A nanobody against limonene-1,2-epoxide hydrolase

A tryptophan set in a helix is the landmark of this site on the target, limonene-1,2-epoxide hydrolase from Chloroflexota. All structures and outcomes here come from computation, not experiment.

Target sequence: MRSPAEVVNAFIAEWQQPRPDPARLASYFTEDAVYHNIPAQPVKGPEAIAAVFQGFLAQVESRGWEVLRQVADGNFVMNERIDRFAAGDRLIELPVAGAFEVRGERICAWRDYFDMNTWLKALSGS

Starting nanobody: QLQLVESGGGLVQAGGSLRLSCTASGSALLMGWFRQGPGKEREFVASILVAFGNTYYADSVKGRFTISRDNAKNTLYLQMNSLKSEDTAVYYCAAFVIDPSGSSATHWGKGTRVTVSS

Structure prediction before any mutation:
């Protein structure tokens, strides 16, 4: 049985591929999971989560997520990371603090905190 | 080609409210509102990262304006409350799009005029 930290590590490893499969990404989540990019609206359940990833990955490629630090306490995992993406000819390096709650071998809550201005600056140049 | 059509502009009293709409013919990575007041350069107002719903506001409109999107109608909104004379401008919808070749571009609507009277 994978530990909560191992589950989160495996999930982040999927994002090392340029276009991870949205259905595979969603399979990491429980049926009642809540995915929440703060302060946007939360997304509930694997079907809705897959749709969000599908929409995002239609226009953006991952360039690898780099974990700088991670701590785990029971079912709770937090990390500090840099999420790297390509949006056409633009590279985006997004500093993120993430919180994960794991139940069994699946994520039941994921909250990401990041500065939206990073996206705006990367995309506003022409 | 992505088409952006704004509506909802008009004349409104200071302290009043107005909601702008922008209907898009296709999808975008980022959408937002800009405005150009008399004798001024176009300035950023608000944006939304379409897939995730994250929003960002210019300091001058925080707490008064709310950007939102209706995915089913492919429509971007700007709810403007507590309007001030300084908000008088032509408001432009903008969409940042990655085309199939991998090139990126910002598409602009024609604008809708908002006049805030004292």
């Amino acid at each position: 049985m994978r530990s909560p930290a191992e589950v989160v590590n495996a999930f982040i490893a999927e994002w090392q591929q340029p276009r991870p499969d949205p259905a595979r990404l969603a399979s990491y989540f429980t049926e009642d999971a809540v995915y929440h990019n703060i302060p946007a609206q939360p997304v509930k359940g694997p079907e809705a989560i897959a749709a969000v990833f599908q929409g995002f990955l239609a226009q953006v490629e991952s360039r690898g997520w780099e974990v700088l630090r991670q701590v785990a306490d029971g079912n709770f995992v937090m990390n500090e990371r840099i999420d790297r993406f390509a949006a056409g000819d633009r590279l985006i390096e997004l500093p993120v603090a993430g919180a994960f709650e794991v139940r069994g071998e699946r994520i039941c809550a994921w909250r990401d905190y990041f500065d939206m201005n990073t996206w705006l600056k990367a995309l506003s140049g022409s | 080609q992505l088409q952006l059509v704004e509506s909802g502009g008009g004349l409104v009293q200071a302290g009043g409210s107005l909601r702008l709409s922008c209907t898009a013919s296709g999808s975008a990575l980022l959408m937002g509102w800009f405005r150009q007041g008399p004798g001024k350069e176009r300035e950023f107002v608000a944006s939304i990262l379409v897939a995730f719903g994250n929003t960002y506001y210019a300091d001058s409109v925080k707490g008064r304006f709310t950007i939102s999107r209706d995915n089913a109608k492919n429509t971007l909104y700007l709810q403007m409350n507590s309007l001030k004379s300084e908000d008088t401008a032509v408001y432009y919808c903008a969409a940042f799009v990655i085309d199939p070749s991998g090139s990126s571009a910002t598409h602009w609507g024609k604008g809708t005029r908002v006049t805030v009277s004292s």

Numbering is sequential along each chain and follows no antibody scheme. Each trial alters the incumbent, the best binder so far.

The first trial is V97A+S103K. The start has no reliable pose, so its Val97 and Ser103 have no contacts to describe. The pair is predicted to leave the binder holding the target far more tightly, and is kept. A pose emerges, though Ala97 makes no consistent contact and Lys103 only grazes target Asp89. That hardly explains the gain, and neither swap can be credited alone.

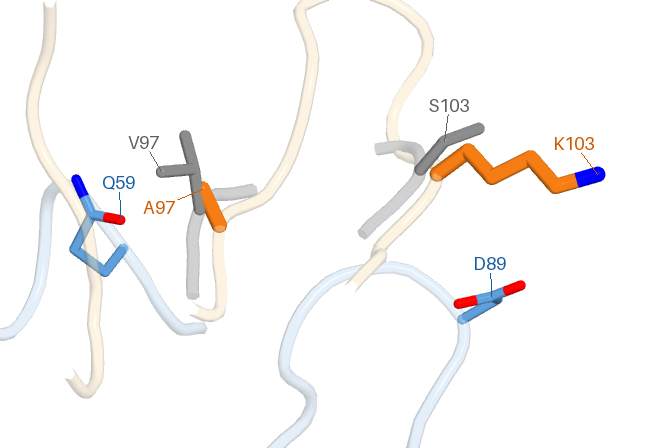
V97A+S103K near target Gln59 and Asp89, with old side chains gray, new ones orange and target residues blue. Only one of the repeated predictions is pictured each time, with dashes for its possible hydrogen bonds; some don't hold up in repeat predictions, and the text doesn't count them.

S27R+K103I changes two binder residues that brush target Gln59 and Asp89, respectively. With these swaps, predicted affinity falls, and the incumbent stays. Arg27 skims target Gln54, Gly55, Ala58 and Gln59, and Ile103 still grazes Asp89. Binder Leu30 shifts from target Leu120 to Trp119 and binder Phe34 gains packing, so the contacts offer no clear cause.

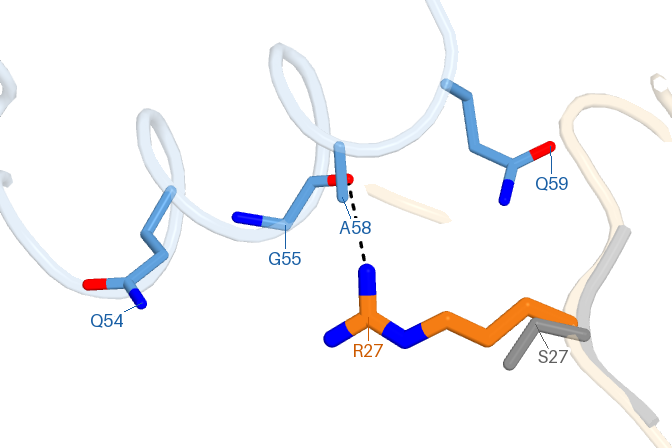
S27R beside target Gln54, Gly55, Ala58 and Gln59.

Y56S removes a ring lying against target Met116, Asn117 and Leu120. It makes for a better binder in the model and is carried forward. Ser56 keeps only Met116, while binder Leu30, Phe34 and Phe96 gain packing on target Trp119, Leu123 and Ala122, respectively. Some other contacts go, but losing the bulky ring may let the binder settle along this helix.

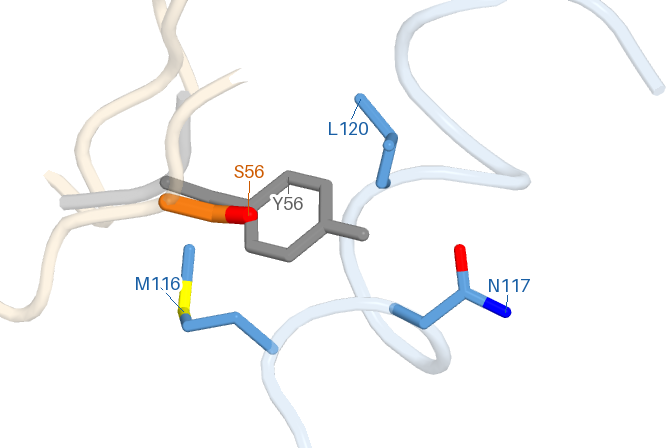
Y56S with target Met116, Asn117 and Leu120.

I98V trims a side chain resting on target Ala87 and Gly88. The binder is expected to grip more tightly, and this becomes the incumbent. Val98 keeps both contacts and adds a backbone hydrogen bond to target Gln59, while binder Ser104 bonds to the backbone of Ala87. One carbon less perhaps allows a closer approach.

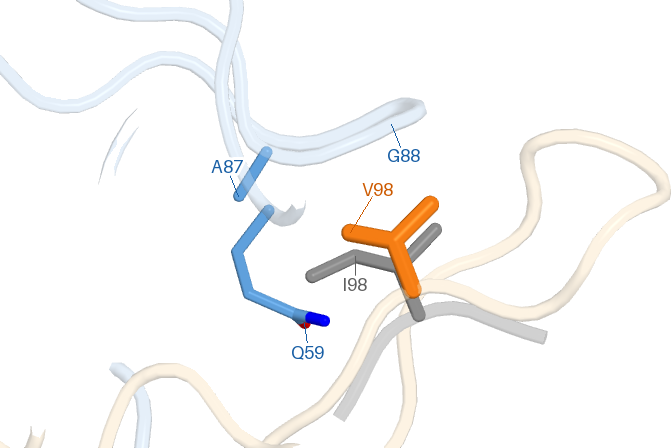
I98V with target Gln59, Ala87 and Gly88.

F52Y+G53N alters binder Phe52, nestled among target Tyr35, Asn37, Val52 and Phe56, and binder Gly53, which just reaches target Ala40. Computed affinity drops. Both new residues keep those partners, but amid nearby shifts binder Leu49 loses target Phe114. Either the added hydroxyl or the loss of glycine's flexibility could be responsible.

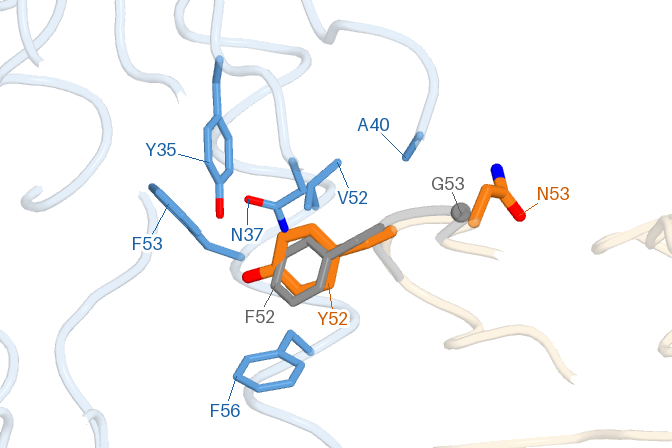
F52Y+G53N among target Tyr35, Asn37, Ala40, Val52 and Phe56.

Next is G102R+K103H. Binder Gly102 forms a backbone-to-backbone hydrogen bond with target Asp89, which Lys103 brushes. The pair makes for a worse predicted binder. Arg102 finds a salt bridge to target Glu61, but His103 has no steady partner, and binder Ser104 and Thr106 lose hydrogen bonds to target Ala87, Asp89 and Ala122. The salt bridge apparently cannot repay that network.

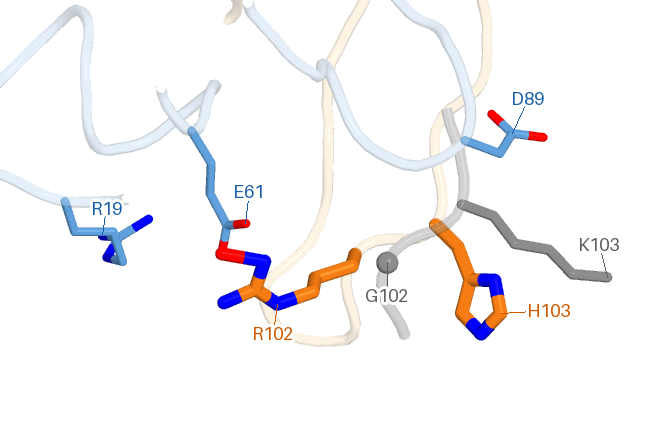
G102R+K103H with target Arg19, Glu61 and Asp89.

F52L puts an aliphatic side chain where the ring meets target Tyr35, Asn37, Val52 and Phe56. Modelled binding is about as tight as before, and the incumbent stands. Leu52 holds only Phe56, while binder Ala51 and Asn54 pick up target Gly55 and Met116, which may compensate. Aromaticity seems dispensable here.

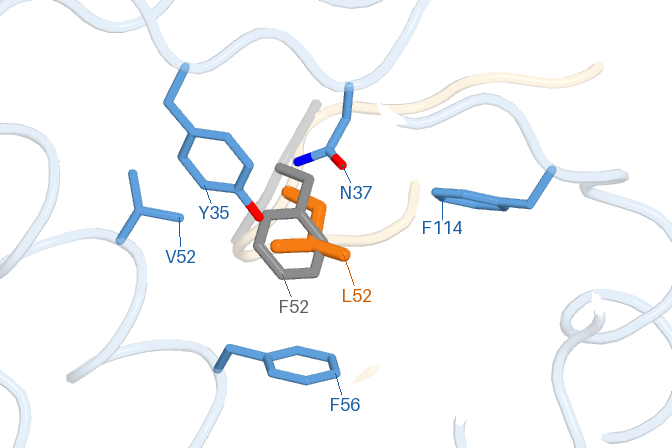
F52L among target Tyr35, Asn37, Val52, Phe56 and Phe114.

L29W enlarges a leucine lodged against target Phe56, Gln59, Val60 and Trp119. With it, predicted affinity falls steeply. Trp29 reaches target Ala87 and Ala122 but leaves Phe56, and binder Leu30, Phe34 and Phe96 all lose packing. The indole is probably too large, displacing its neighbours.

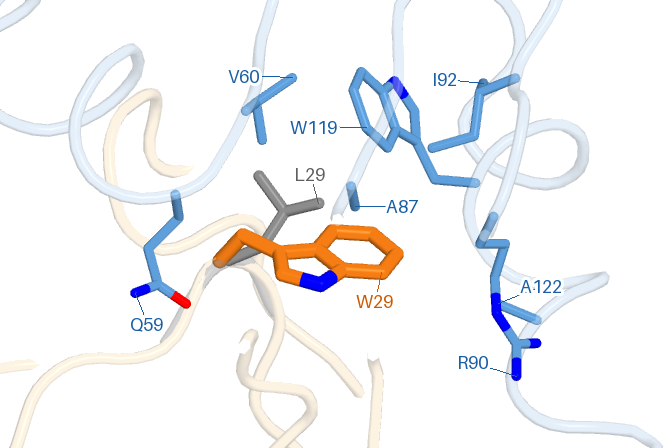
L29W with target Gln59, Val60, Ala87, Trp119 and Ala122.

V98G strips the side chain from the valine that covers target Ala87 and Gly88 and bonds to Gln59. This makes for a far worse binder in the prediction, with no dependable pose. Lost packing and a looser backbone are both plausible causes.

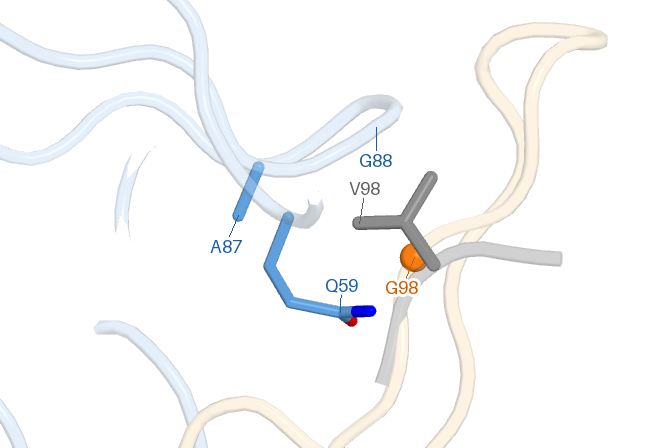
V98G with target Gln59, Ala87 and Gly88.

L49N puts an amide where leucine touches target Phe114, Met116 and Trp119. The binder is predicted to hold far less tightly, and cannot be placed with confidence. Asparagine is similar in size, so the likely cost is burying a polar group against greasy side chains.

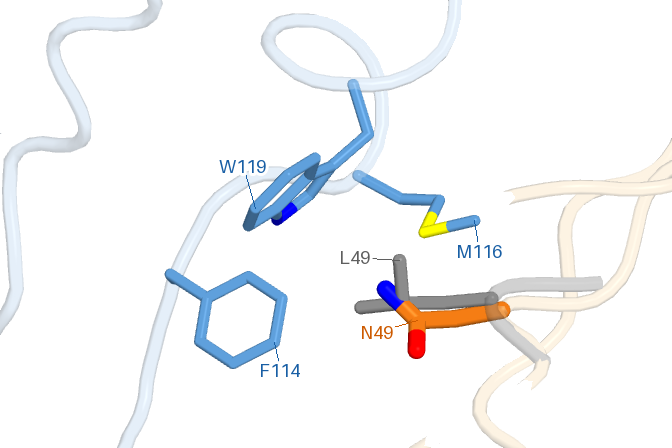
L49N, laid onto the earlier design's pose, with target Phe114, Met116 and Trp119.

F52N brings the same amide to the position facing target Tyr35, Asn37, Val52 and Phe56. Computed affinity drops sharply, and no trustworthy pose remains. Since leucine is tolerated here, hydrophobic character is probably what asparagine lacks.

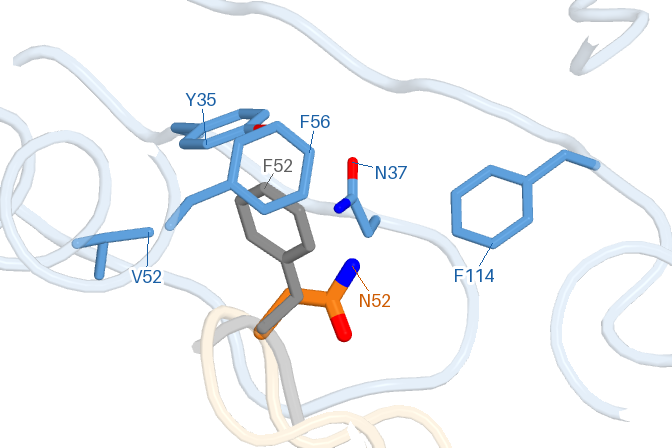
F52N, laid onto the earlier design's pose, with target Tyr35, Asn37, Val52 and Phe56.

V98N returns to the valine beside target Gln59, Ala87 and Gly88. It makes for a much poorer predicted binder, again without a settled pose. Taken with glycine and isoleucine, this suggests the position suits a compact, branched, nonpolar side chain.

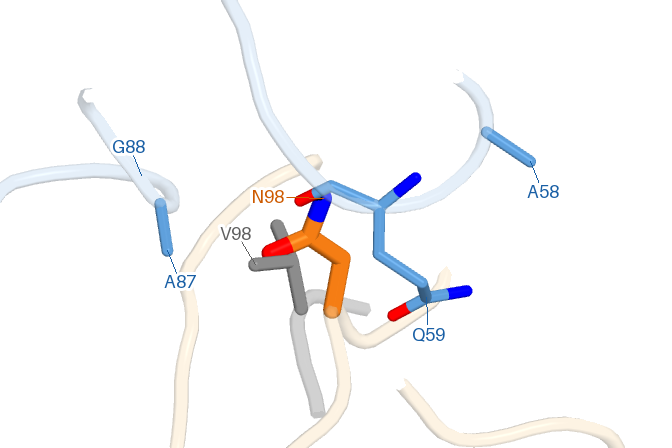
V98N with target Ala58, Gln59, Ala87 and Gly88.

N54I replaces an asparagine that hydrogen-bonds to the backbone of target Ile38 and leans on Phe114. Binding is expected to be weaker. Ile54 spreads over target Asn37, Pro39, Ala40, Phe114 and Met116, but the hydrogen bond is gone and binder Leu49 and Phe52 lose packing. Broader contact seems a poor trade for that polar anchor.

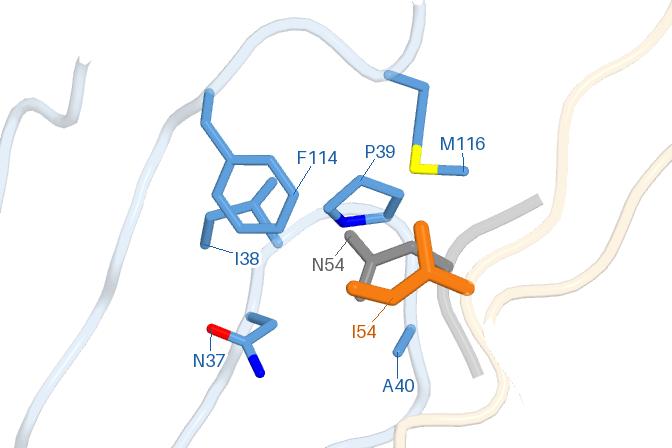
N54I with target Asn37, Ile38, Pro39, Ala40, Phe114 and Met116.

L29W+L49Y makes two binder leucines aromatic, the first touching target Phe56, Gln59, Val60 and Trp119, the second Phe114, Met116 and Trp119. Predicted affinity falls a long way, and the pose is uncertain. Crowding is plausible, but L29W is already costly alone, so the tyrosine cannot be judged.

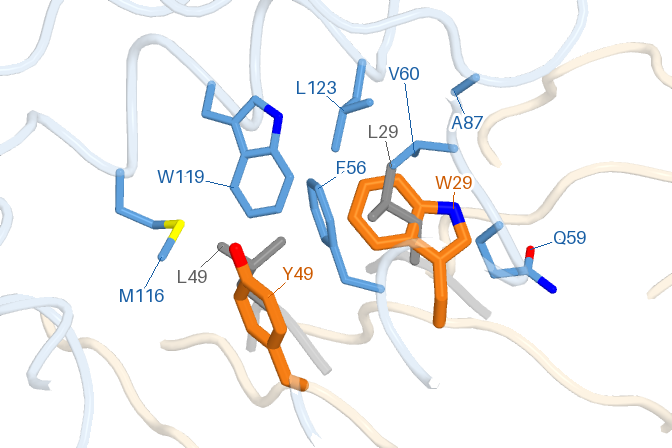
L29W+L49Y with target Phe56, Gln59, Val60, Met116 and Trp119.

S47F replaces a serine that scarcely reaches target Met116, Leu120 and Leu123. It makes for a better modelled binder and becomes the incumbent. Phe47 sits against all of these and Trp119, while binder Leu49 gives up Met116 and binder Leu30 and Asn54 gain packing. The ring likely fills spare room over the helix's hydrophobic face.

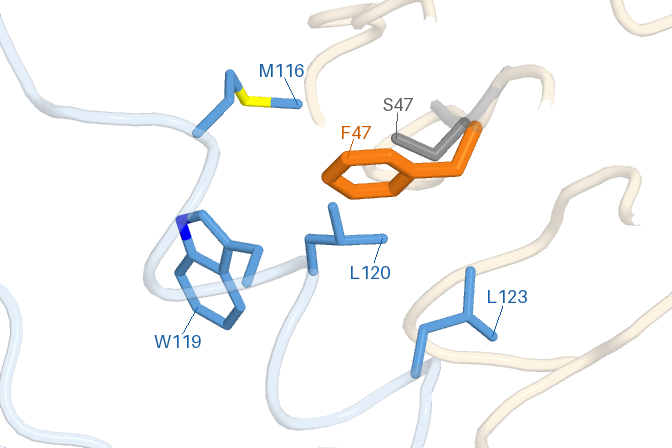
S47F with target Met116, Trp119, Leu120 and Leu123.

N54V+V98Q changes binder Asn54, bonded to target Ile38 and now touching Ala40, Phe114 and Met116, and binder Val98, on target Ala87 and Gly88. The pair leaves predicted binding far weaker. Val54 retains only Ala40 and Met116, and Gln98 only Gly88, while binder Ser104 loses a hydrogen bond to target Asp89. Earlier trials at both positions suggest that each swap may contribute.

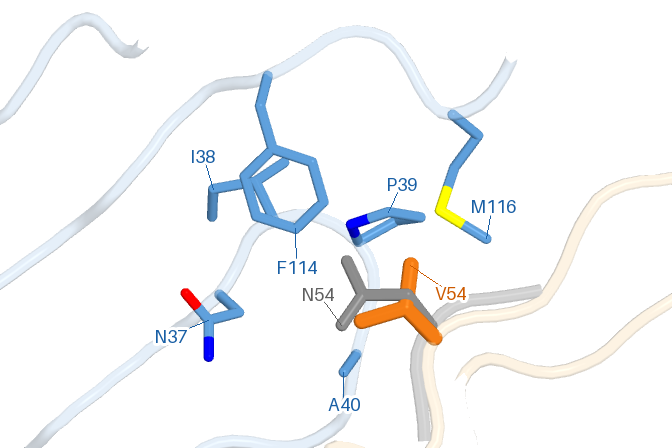
N54V with target Ile38, Ala40, Phe114 and Met116.

A28S adds a hydroxyl to a residue in glancing contact with target Gln59. Computed affinity stays about where it was, and the incumbent is retained. Ser28 touches Gln59 just as lightly, so presumably little is at stake.

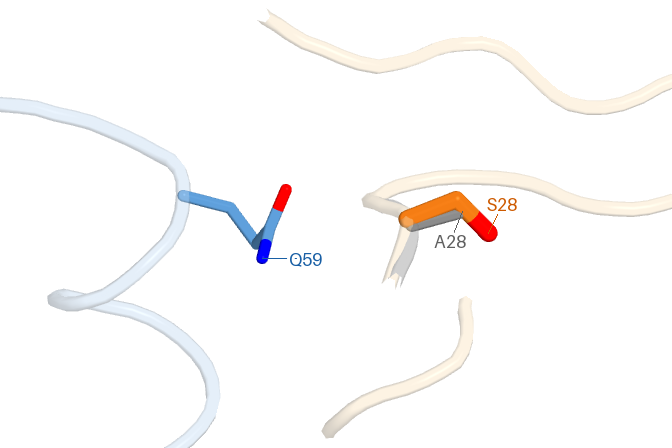
A28S beside target Gln59.

The best design overall carries S47F+Y56S+V97A+I98V+S103K. It has a confidently modelled interface and is predicted to bind far better than the start.

Final sequence: QLQLVESGGGLVQAGGSLRLSCTASGSALLMGWFRQGPGKEREFVAFILVAFGNTSYADSVKGRFTISRDNAKNTLYLQMNSLKSEDTAVYYCAAFAVDPSGKSATHWGKGTRVTVSS

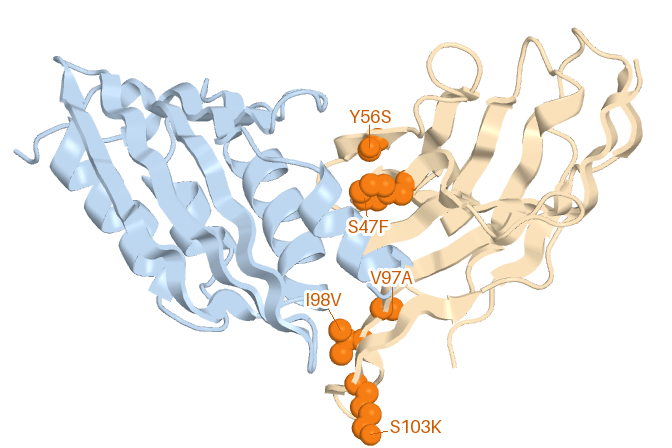
The whole final complex, with the target pale blue, the binder pale orange and side chains that differ from the start as orange spheres.

The predictions favor a well-fitted hydrophobic surface around target Trp119. On the binder, that means phenylalanine at 47 against the helix, a small residue at 56, and leucines at 29 and 49, with Leu30, Phe34 and Phe96 covering the stretch around target Leu123. Binder position 52 needs a hydrophobe facing target Phe56, either phenylalanine or leucine, and 98 does best with valine against target Ala87 and Gly88.

They also favor keeping the polar anchors: binder Asn54 to the backbone of target Ile38, binder Gly102 and Ser104 to target Asp89, and binder Thr106 to the backbone of target Ala122 and Leu123. What they argue against is asparagine at binder positions 49, 52 or 98, glycine at 98, tryptophan at 29, and giving up the hydrogen bond at 54 for a greasier side chain.